Mutational analysis of a minibinder against MutT

The target was the DNA mismatch repair protein MutT from Chloroflexota.

Target sequence: MKLLKTIYHEENINLQGRTILREAVRGIIFQEGNLLMVYSSVNGDYKFPGGGIDAGESHHEALSREIREECGAEMKQIIGELGKMISYAHALEEDFDTFKMTSYYYFCKIQGELGALALDDYEKDLGFHPKWVDVKTALETNKKVLAESNPALWWVGREIFVLERLLS

Starting binder sequence: GYDLNFKPMTDKEYNERFSALQAELKRLKDMVAAETSKGERHKLSVEVDDLMIYMFGMRFSFEDQEAQ

All structures and binding outcomes below were predicted by computer, and none was measured.

Trial 1 mutated binder Leu4 to Phe. This loop leucine lay against target Leu126, Leu153 and Trp155, and its backbone hydrogen-bonded to Asn150. Computed binding was essentially unchanged, and the starting design remained the incumbent. The phenylalanine kept those contacts and also reached target Tyr122 and Ala152, suggesting that the patch had room for a ring but gained little from it.

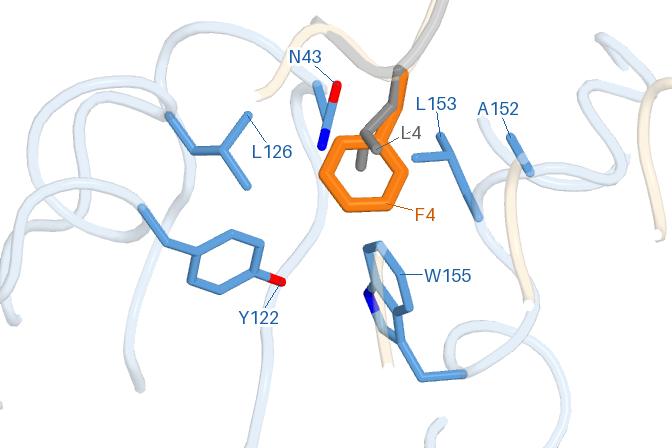
Leu4 to Phe near target Leu126, Leu153 and Trp155, with the old side chain in gray, the new one in orange and target residues in blue. Throughout, dashed lines are the polar contacts of just the one model drawn; some don't hold up in repeat predictions, and the text doesn't count them.

Trial 2 changed the same binder Leu4 to Gly. Computed binding went down, and the mutation was discarded. The backbone hydrogen bond survived, but the side-chain packing vanished, and binder Ile53 lost its hydrogen bond to target Trp154 and its contact with Trp155. The nonpolar patch probably needed a hydrophobic side chain to cover it.

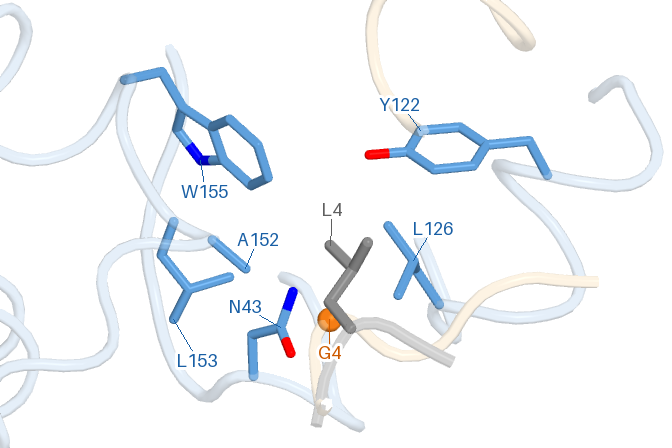
Leu4 to Gly, with target Leu126, Leu153 and Trp155.

In trial 3, binder Phe56, which sat in the second helix against target Ala89, Leu92, Phe99 and Trp154, was mutated to Leu. This was predicted to destabilize the complex and was not kept. Leucine no longer reached Ala89, and binder Leu4, Met52 and Ile53 lost contact with target Leu126, Arg22 and Tyr122, respectively. The smaller side chain probably underfilled this partly aromatic site.

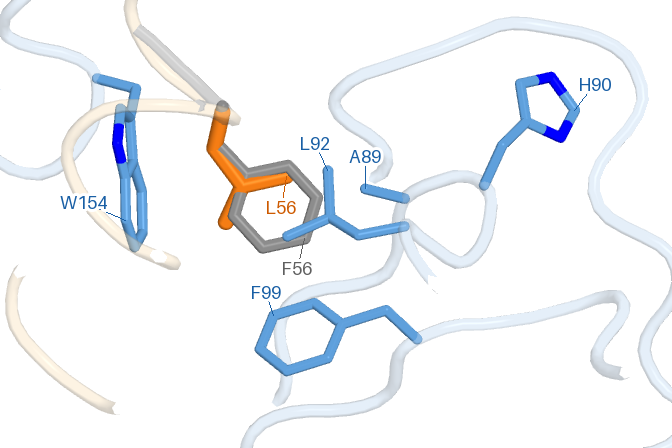
Phe56 to Leu among target Ala89, Leu92, Phe99 and Trp154.

Trial 4 mutated binder Gln22 to Arg. The glutamine, in the first helix, hydrogen-bonded to the backbone of target Leu92. Predicted binding held level, so the incumbent stayed. Arginine kept that bond and added a salt bridge to target Glu94, while binder Leu4 lost contact with target Leu126. A charge pair at a loop may repay little more than the cost of displacing water.

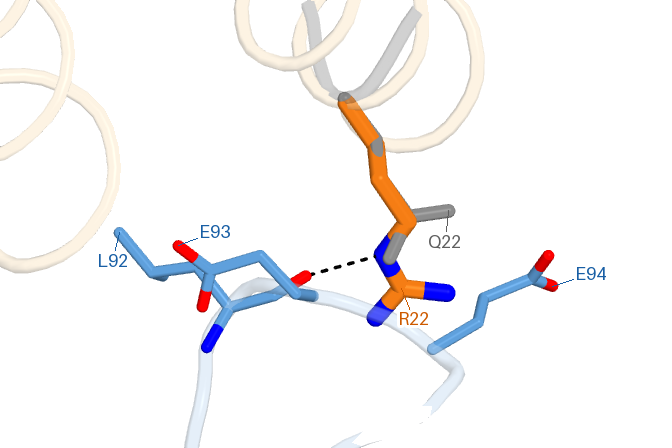
Gln22 to Arg beside target Leu92, Glu93 and Glu94.

Trial 5 changed binder Asp49, the second-helix salt-bridge partner of target Arg22, to Tyr. Computed binding fell sharply, and the variant was rejected. No reliable bound arrangement emerged, so its contacts could not be read. Either the missing charge or the bulk of the ring could have been responsible.

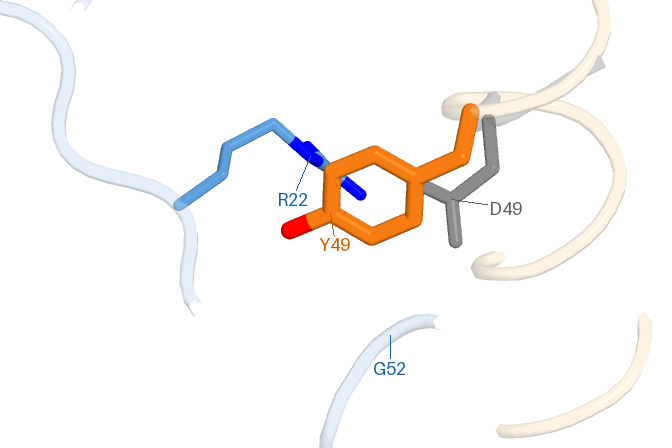
Asp49 to Tyr, superimposed on the incumbent's pose, with target Arg22 and Gly52.

Trial 6 combined binder Leu4 to Met with Leu25 to Glu. Leu4 covered the patch around target Trp155, and Leu25, in the first helix, rested on target Leu92 and Glu93. The pair was predicted to destabilize the complex severely and was dropped. The variant could not be placed on the target with confidence. A carboxylate beside a leucine and another carboxylate was a plausible cause, although neither mutation was tested alone.

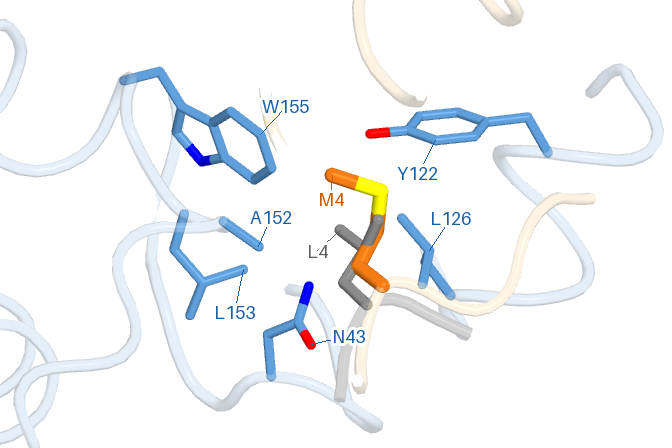
Leu4 to Met, overlaid on the incumbent's pose, near target Leu126, Leu153 and Trp155.

Trial 7 paired binder Leu4 to Phe with Phe56 to Leu, altering the side chains that met target Trp155 and Trp154, respectively. Computed binding went down steeply, and the incumbent was retained. Leu56 again missed target Ala89, while Phe4 reached Tyr122 and Ala152 but lost Leu126 and the hydrogen bond to Asn150. Binder Tyr2 also lost its backbone hydrogen bond to target Asp125. The drop exceeded that of Leu56 alone, suggesting that the ring at position 4 was harder to accommodate once the central packing had changed.

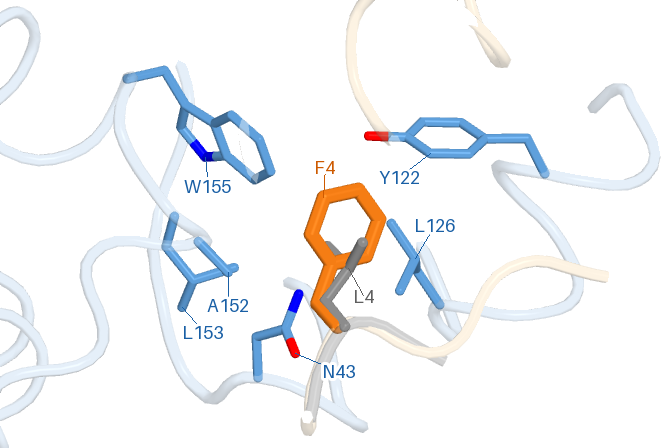
Leu4 to Phe in the double mutant, with target Tyr122, Leu126, Ala152 and Trp155.

In trial 8, binder Gly57 was mutated to Trp. This second-helix glycine only grazed target Ala152 and Trp154. A large destabilization was predicted, and the mutation was set aside. Tryptophan packed against Ala152, but binder Tyr2 lost its contacts with target Tyr122 and Asp125, and binder Leu4 lost its hydrogen bond to target Asn150. The indole probably wedged the binder's N-terminal loop away from the surface.

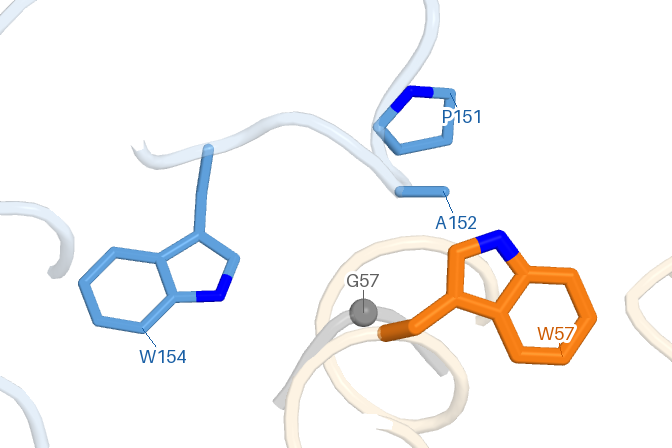
Gly57 to Trp next to target Pro151, Ala152 and Trp154.

Trial 9 mutated binder Asp64, which lay against target Pro151 near the end of the second helix, to Tyr. This was predicted to stabilize the complex, and the variant became the incumbent. Tyrosine touched the same proline, while binder Leu4 lost contact with target Leu126. With no new partner to explain the gain, the likely reason was the quality of the contact, since an aromatic face suits a proline ring better than a carboxylate does.

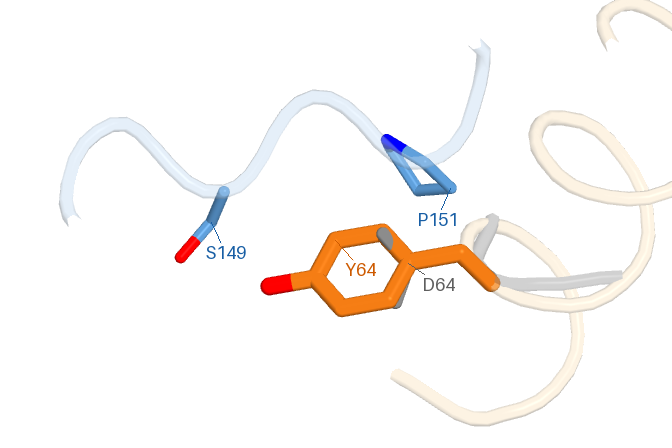
Asp64 to Tyr beside target Ser149 and Pro151.

Trial 10 changed binder Arg59 to Gln. From the second helix, the arginine formed a salt bridge with target Glu10, packed against His90 and hydrogen-bonded to the backbone there. Computed binding dropped heavily, and the mutation was not adopted. The prediction gave no dependable pose. Glutamine, shorter and uncharged, presumably could not link the acid and the backbone as the guanidinium group had.

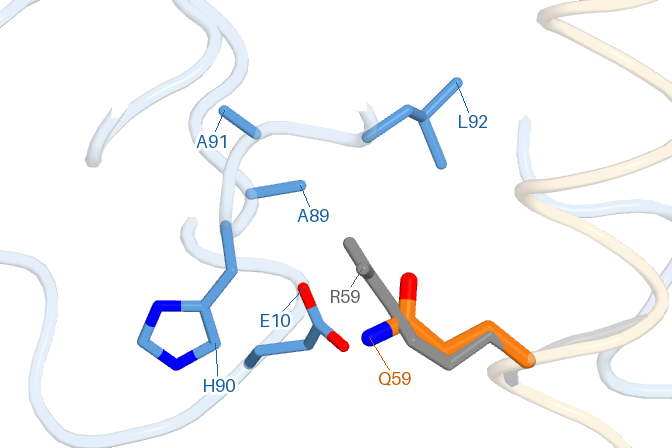
Arg59 to Gln, placed on the incumbent's pose, with target Glu10, His90 and Ala91.

Trial 11 combined binder Asp49 to Ser with Phe60 to Val. Asp49 paired with target Arg22, and Phe60, in the second helix, touched target His9, Glu10, Ala89, Pro151 and Trp154. Computed binding barely moved, and the incumbent stood. Serine made no stable contact, valine retained only Glu10 and Pro151, and binder Ile53 lost its contacts with target Trp154. The Arg22 salt bridge thus appeared dispensable in this setting, which pointed to bulk as the problem with Tyr49.

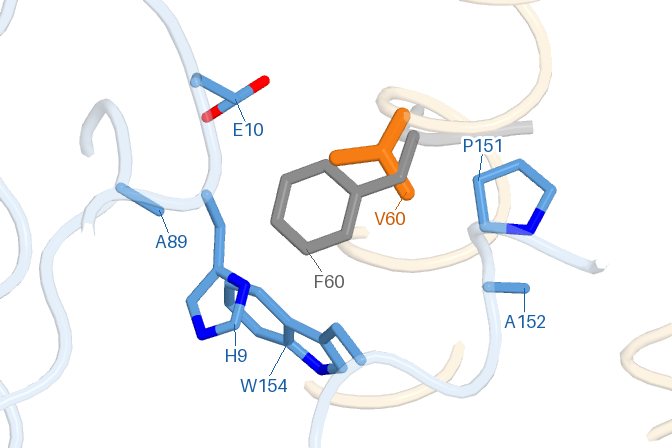
Phe60 to Val among target His9, Glu10, Ala89, Pro151 and Trp154.

Trial 12 joined binder Leu4 to Phe with Gly57 to Ala. In the incumbent, Leu4 contacted target Asn150, Leu153 and Trp155, and Gly57 skimmed Ala152 and Trp154. Computed binding went down, and neither mutation was carried forward. Both new side chains touched target Ala152, and the backbone hydrogen bonds from binder positions 2 and 4 disappeared. As with Trp57, crowding seemed likely, although the effect of alanine could not be separated from that of Phe4.

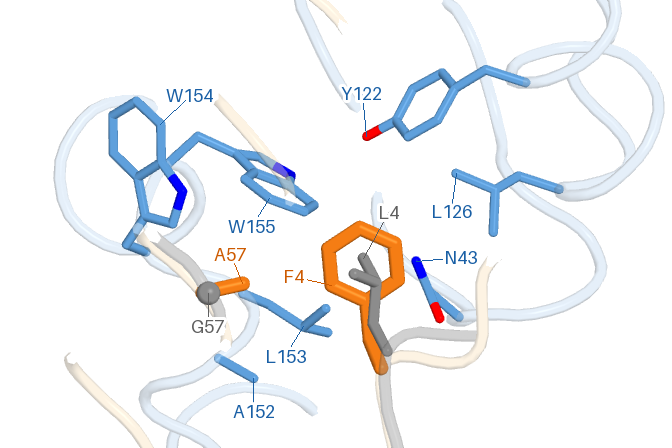
Leu4 to Phe and Gly57 to Ala around target Ala152, Leu153, Trp154 and Trp155.

In trial 13, binder Met52 was mutated to Tyr and Phe60 to Ile. Met52 rested on target Leu92 and Phe99 from the second helix, while Phe60 spanned the surface from His9 to Trp154. The complex was predicted to be about as stable as before, leaving the incumbent in place. Tyrosine added packing against target Arg22 and a hydrogen bond to Glu93, whereas isoleucine gave up His9 and Ala89. These changes may have cancelled, or both positions may simply have been tolerant.

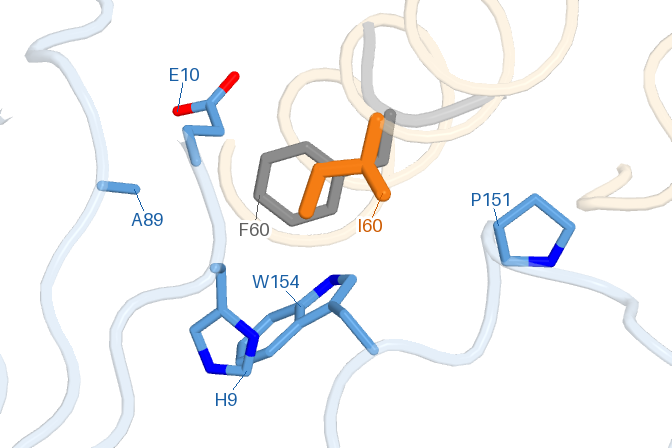
Phe60 to Ile, with target His9, Glu10, Ala89, Pro151 and Trp154.

Trial 14 mutated binder His42 to Arg and Glu63 to Gln, at opposite ends of the second helix. His42 hydrogen-bonded to target Asp54 and Glu69 and touched Arg65, while Glu63 lay against the like-charged target Glu10. Computed binding went up, and both mutations joined Tyr64 in the new incumbent. Arg42 formed salt bridges with Asp54 and Glu69 despite the nearby positive Arg65, and Gln63 hydrogen-bonded to Glu10. Binder Leu4 also regained target Leu126. Better charge matching was the likely reason, but neither mutation could be credited individually.

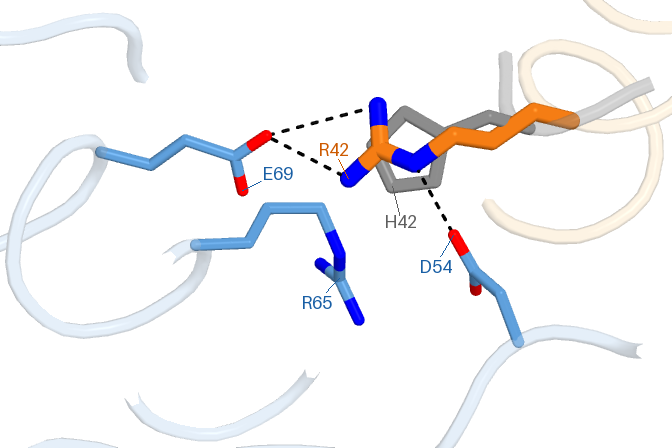
His42 to Arg beside target Asp54, Arg65 and Glu69.

Trial 15 changed binder Asp50 to Asn. This second-helix aspartate packed against target Tyr122 and sat close to the negative Asp120. No appreciable change in binding was predicted, and Asp50 was retained. Asparagine kept the packing and removed the like-charge pairing, but binder Tyr2 and Leu4 lost contact with target Asp125 and Leu126, respectively. The repulsion may have been mild, or its relief offset by those losses.

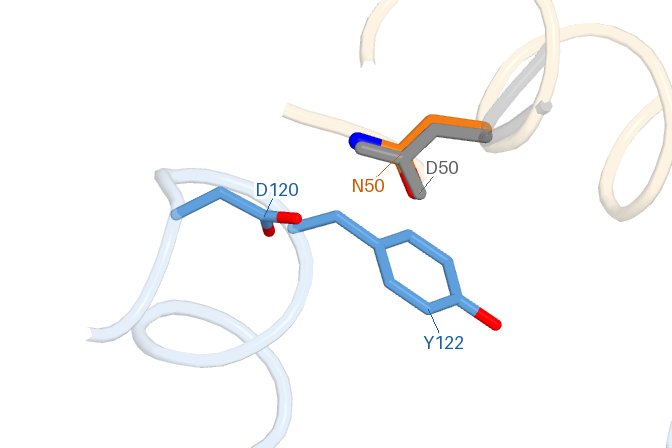
Asp50 to Asn near target Asp120 and Tyr122.

Trial 16 combined binder Leu4 to Phe, at the patch around target Trp155, with Ala34 to Glu, at a first-helix position with no lasting target contact. Computed binding stayed about level, and the incumbent was unchanged. Phe4 again added target Tyr122 and Ala152, while binder Tyr2 lost its bond to target Asp125. Glu34 found no partner and probably contributed little.

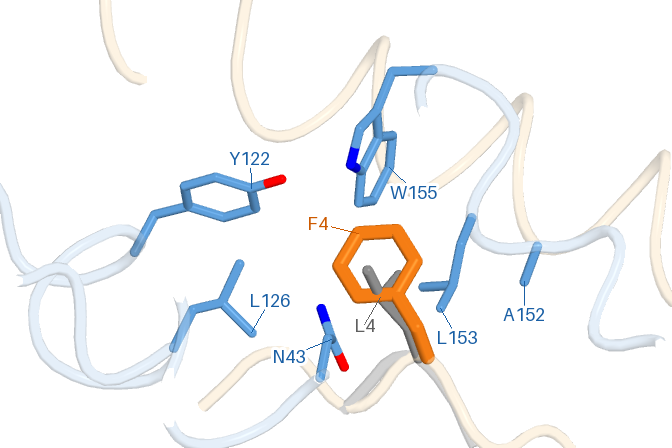
Leu4 to Phe, with target Tyr122, Leu126, Ala152, Leu153 and Trp155.

In trial 17, binder Val46, which touched target Asp120 from the second helix, was mutated to Lys. Predicted binding neither rose nor fell appreciably, so valine stayed. Lysine kept the contact and formed a salt bridge with target Glu123, while binder Arg42 stopped packing against target Asp54. Ordering a flexible lysine may have cost about as much as the new pair provided.

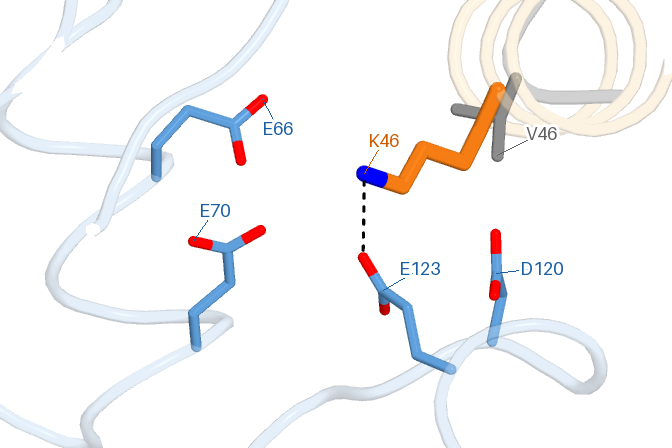
Val46 to Lys near target Glu66, Glu70, Asp120 and Glu123.

Trial 18 paired binder Leu25 to Ile with Arg59 to Leu. Leu25 lay on target Leu92 and Glu93, and Arg59 engaged target Glu10 and His90. These mutations were predicted to destabilize the complex greatly and were discarded. The variant had no convincing position on the target. Loss of the arginine's polar bonds was the likelier cause, given the result with Gln59, though Ile25 may have contributed.

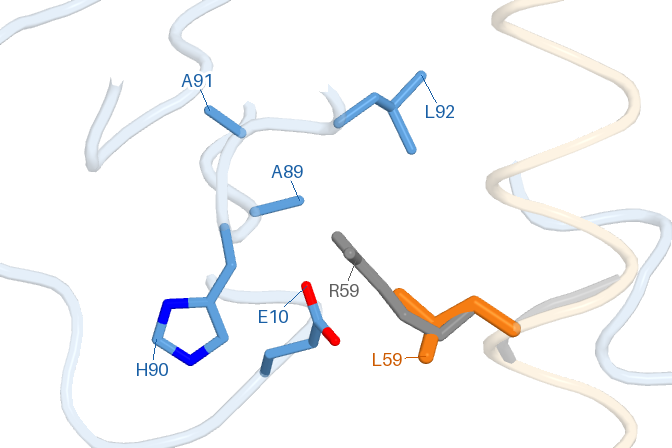
Arg59 to Leu, superimposed on the incumbent's pose, with target Glu10, His90 and Leu92.

Trial 19 mutated binder Leu4 to Phe and Val48 to Thr. Leu4 covered target Leu126, Leu153 and Trp155, whereas Val48, in the second helix, had no persistent target contact. Computed binding was little changed, and the incumbent was kept. Threonine likewise stayed clear of the target, and the ring's added contacts with target Tyr122 and Ala152 again brought no evident benefit.

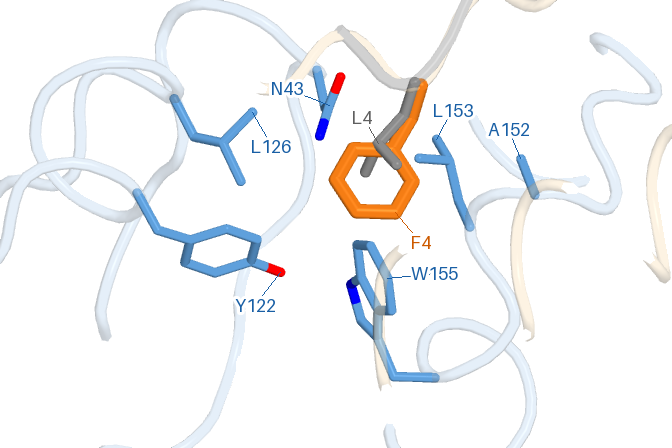
Leu4 to Phe among target Asn43, Tyr122, Leu126, Ala152, Leu153 and Trp155.

The best design overall was the incumbent from trial 14, carrying His42 to Arg, Glu63 to Gln and Asp64 to Tyr. Its computed binding was far stronger than that of the starting design, and its interface was predicted with confidence.

Final binder sequence: GYDLNFKPMTDKEYNERFSALQAELKRLKDMVAAETSKGERRKLSVEVDDLMIYMFGMRFSFQYQEAQ

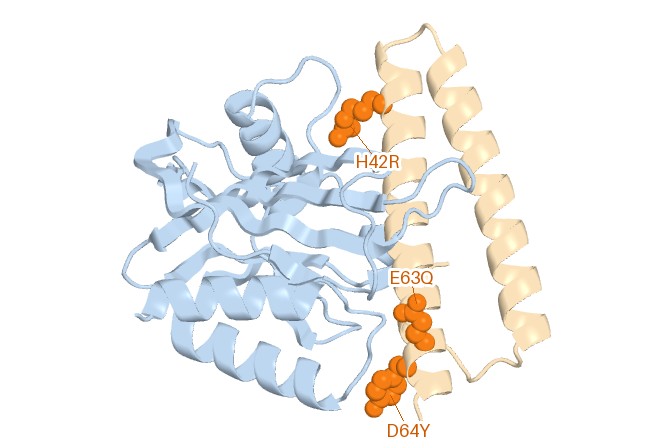
The final complex, with the target in pale blue, the binder in pale orange and the side chains that differ from the start as orange spheres.

Taken together, the predictions favored a hydrophobic core with well-matched polar groups around it. On the binder, they favored phenylalanine at position 56 against target Ala89, Leu92, Phe99 and Trp154, leucine or phenylalanine at 4 against Leu153 and Trp155, and tyrosine at 64 against Pro151. Binder Arg59, linking target Glu10 to the His90 backbone, appeared especially important. Arg42 facing target Asp54 and Glu69 and a neutral Gln63 beside target Glu10 were favored as a pair. Binder positions 52 and 60 accepted other largely hydrophobic side chains in the combinations tried, and extra salt bridges from 22 or 46 brought no predicted gain.

The predictions argued against shrinking the side chain at binder position 56, removing it at 4, replacing Arg59 or placing a bulky ring at 49. They favored keeping glycine at 57, where the helix passed close to target Ala152, and, more tentatively, keeping leucine rather than an acid at 25 beside target Leu92 and Glu93.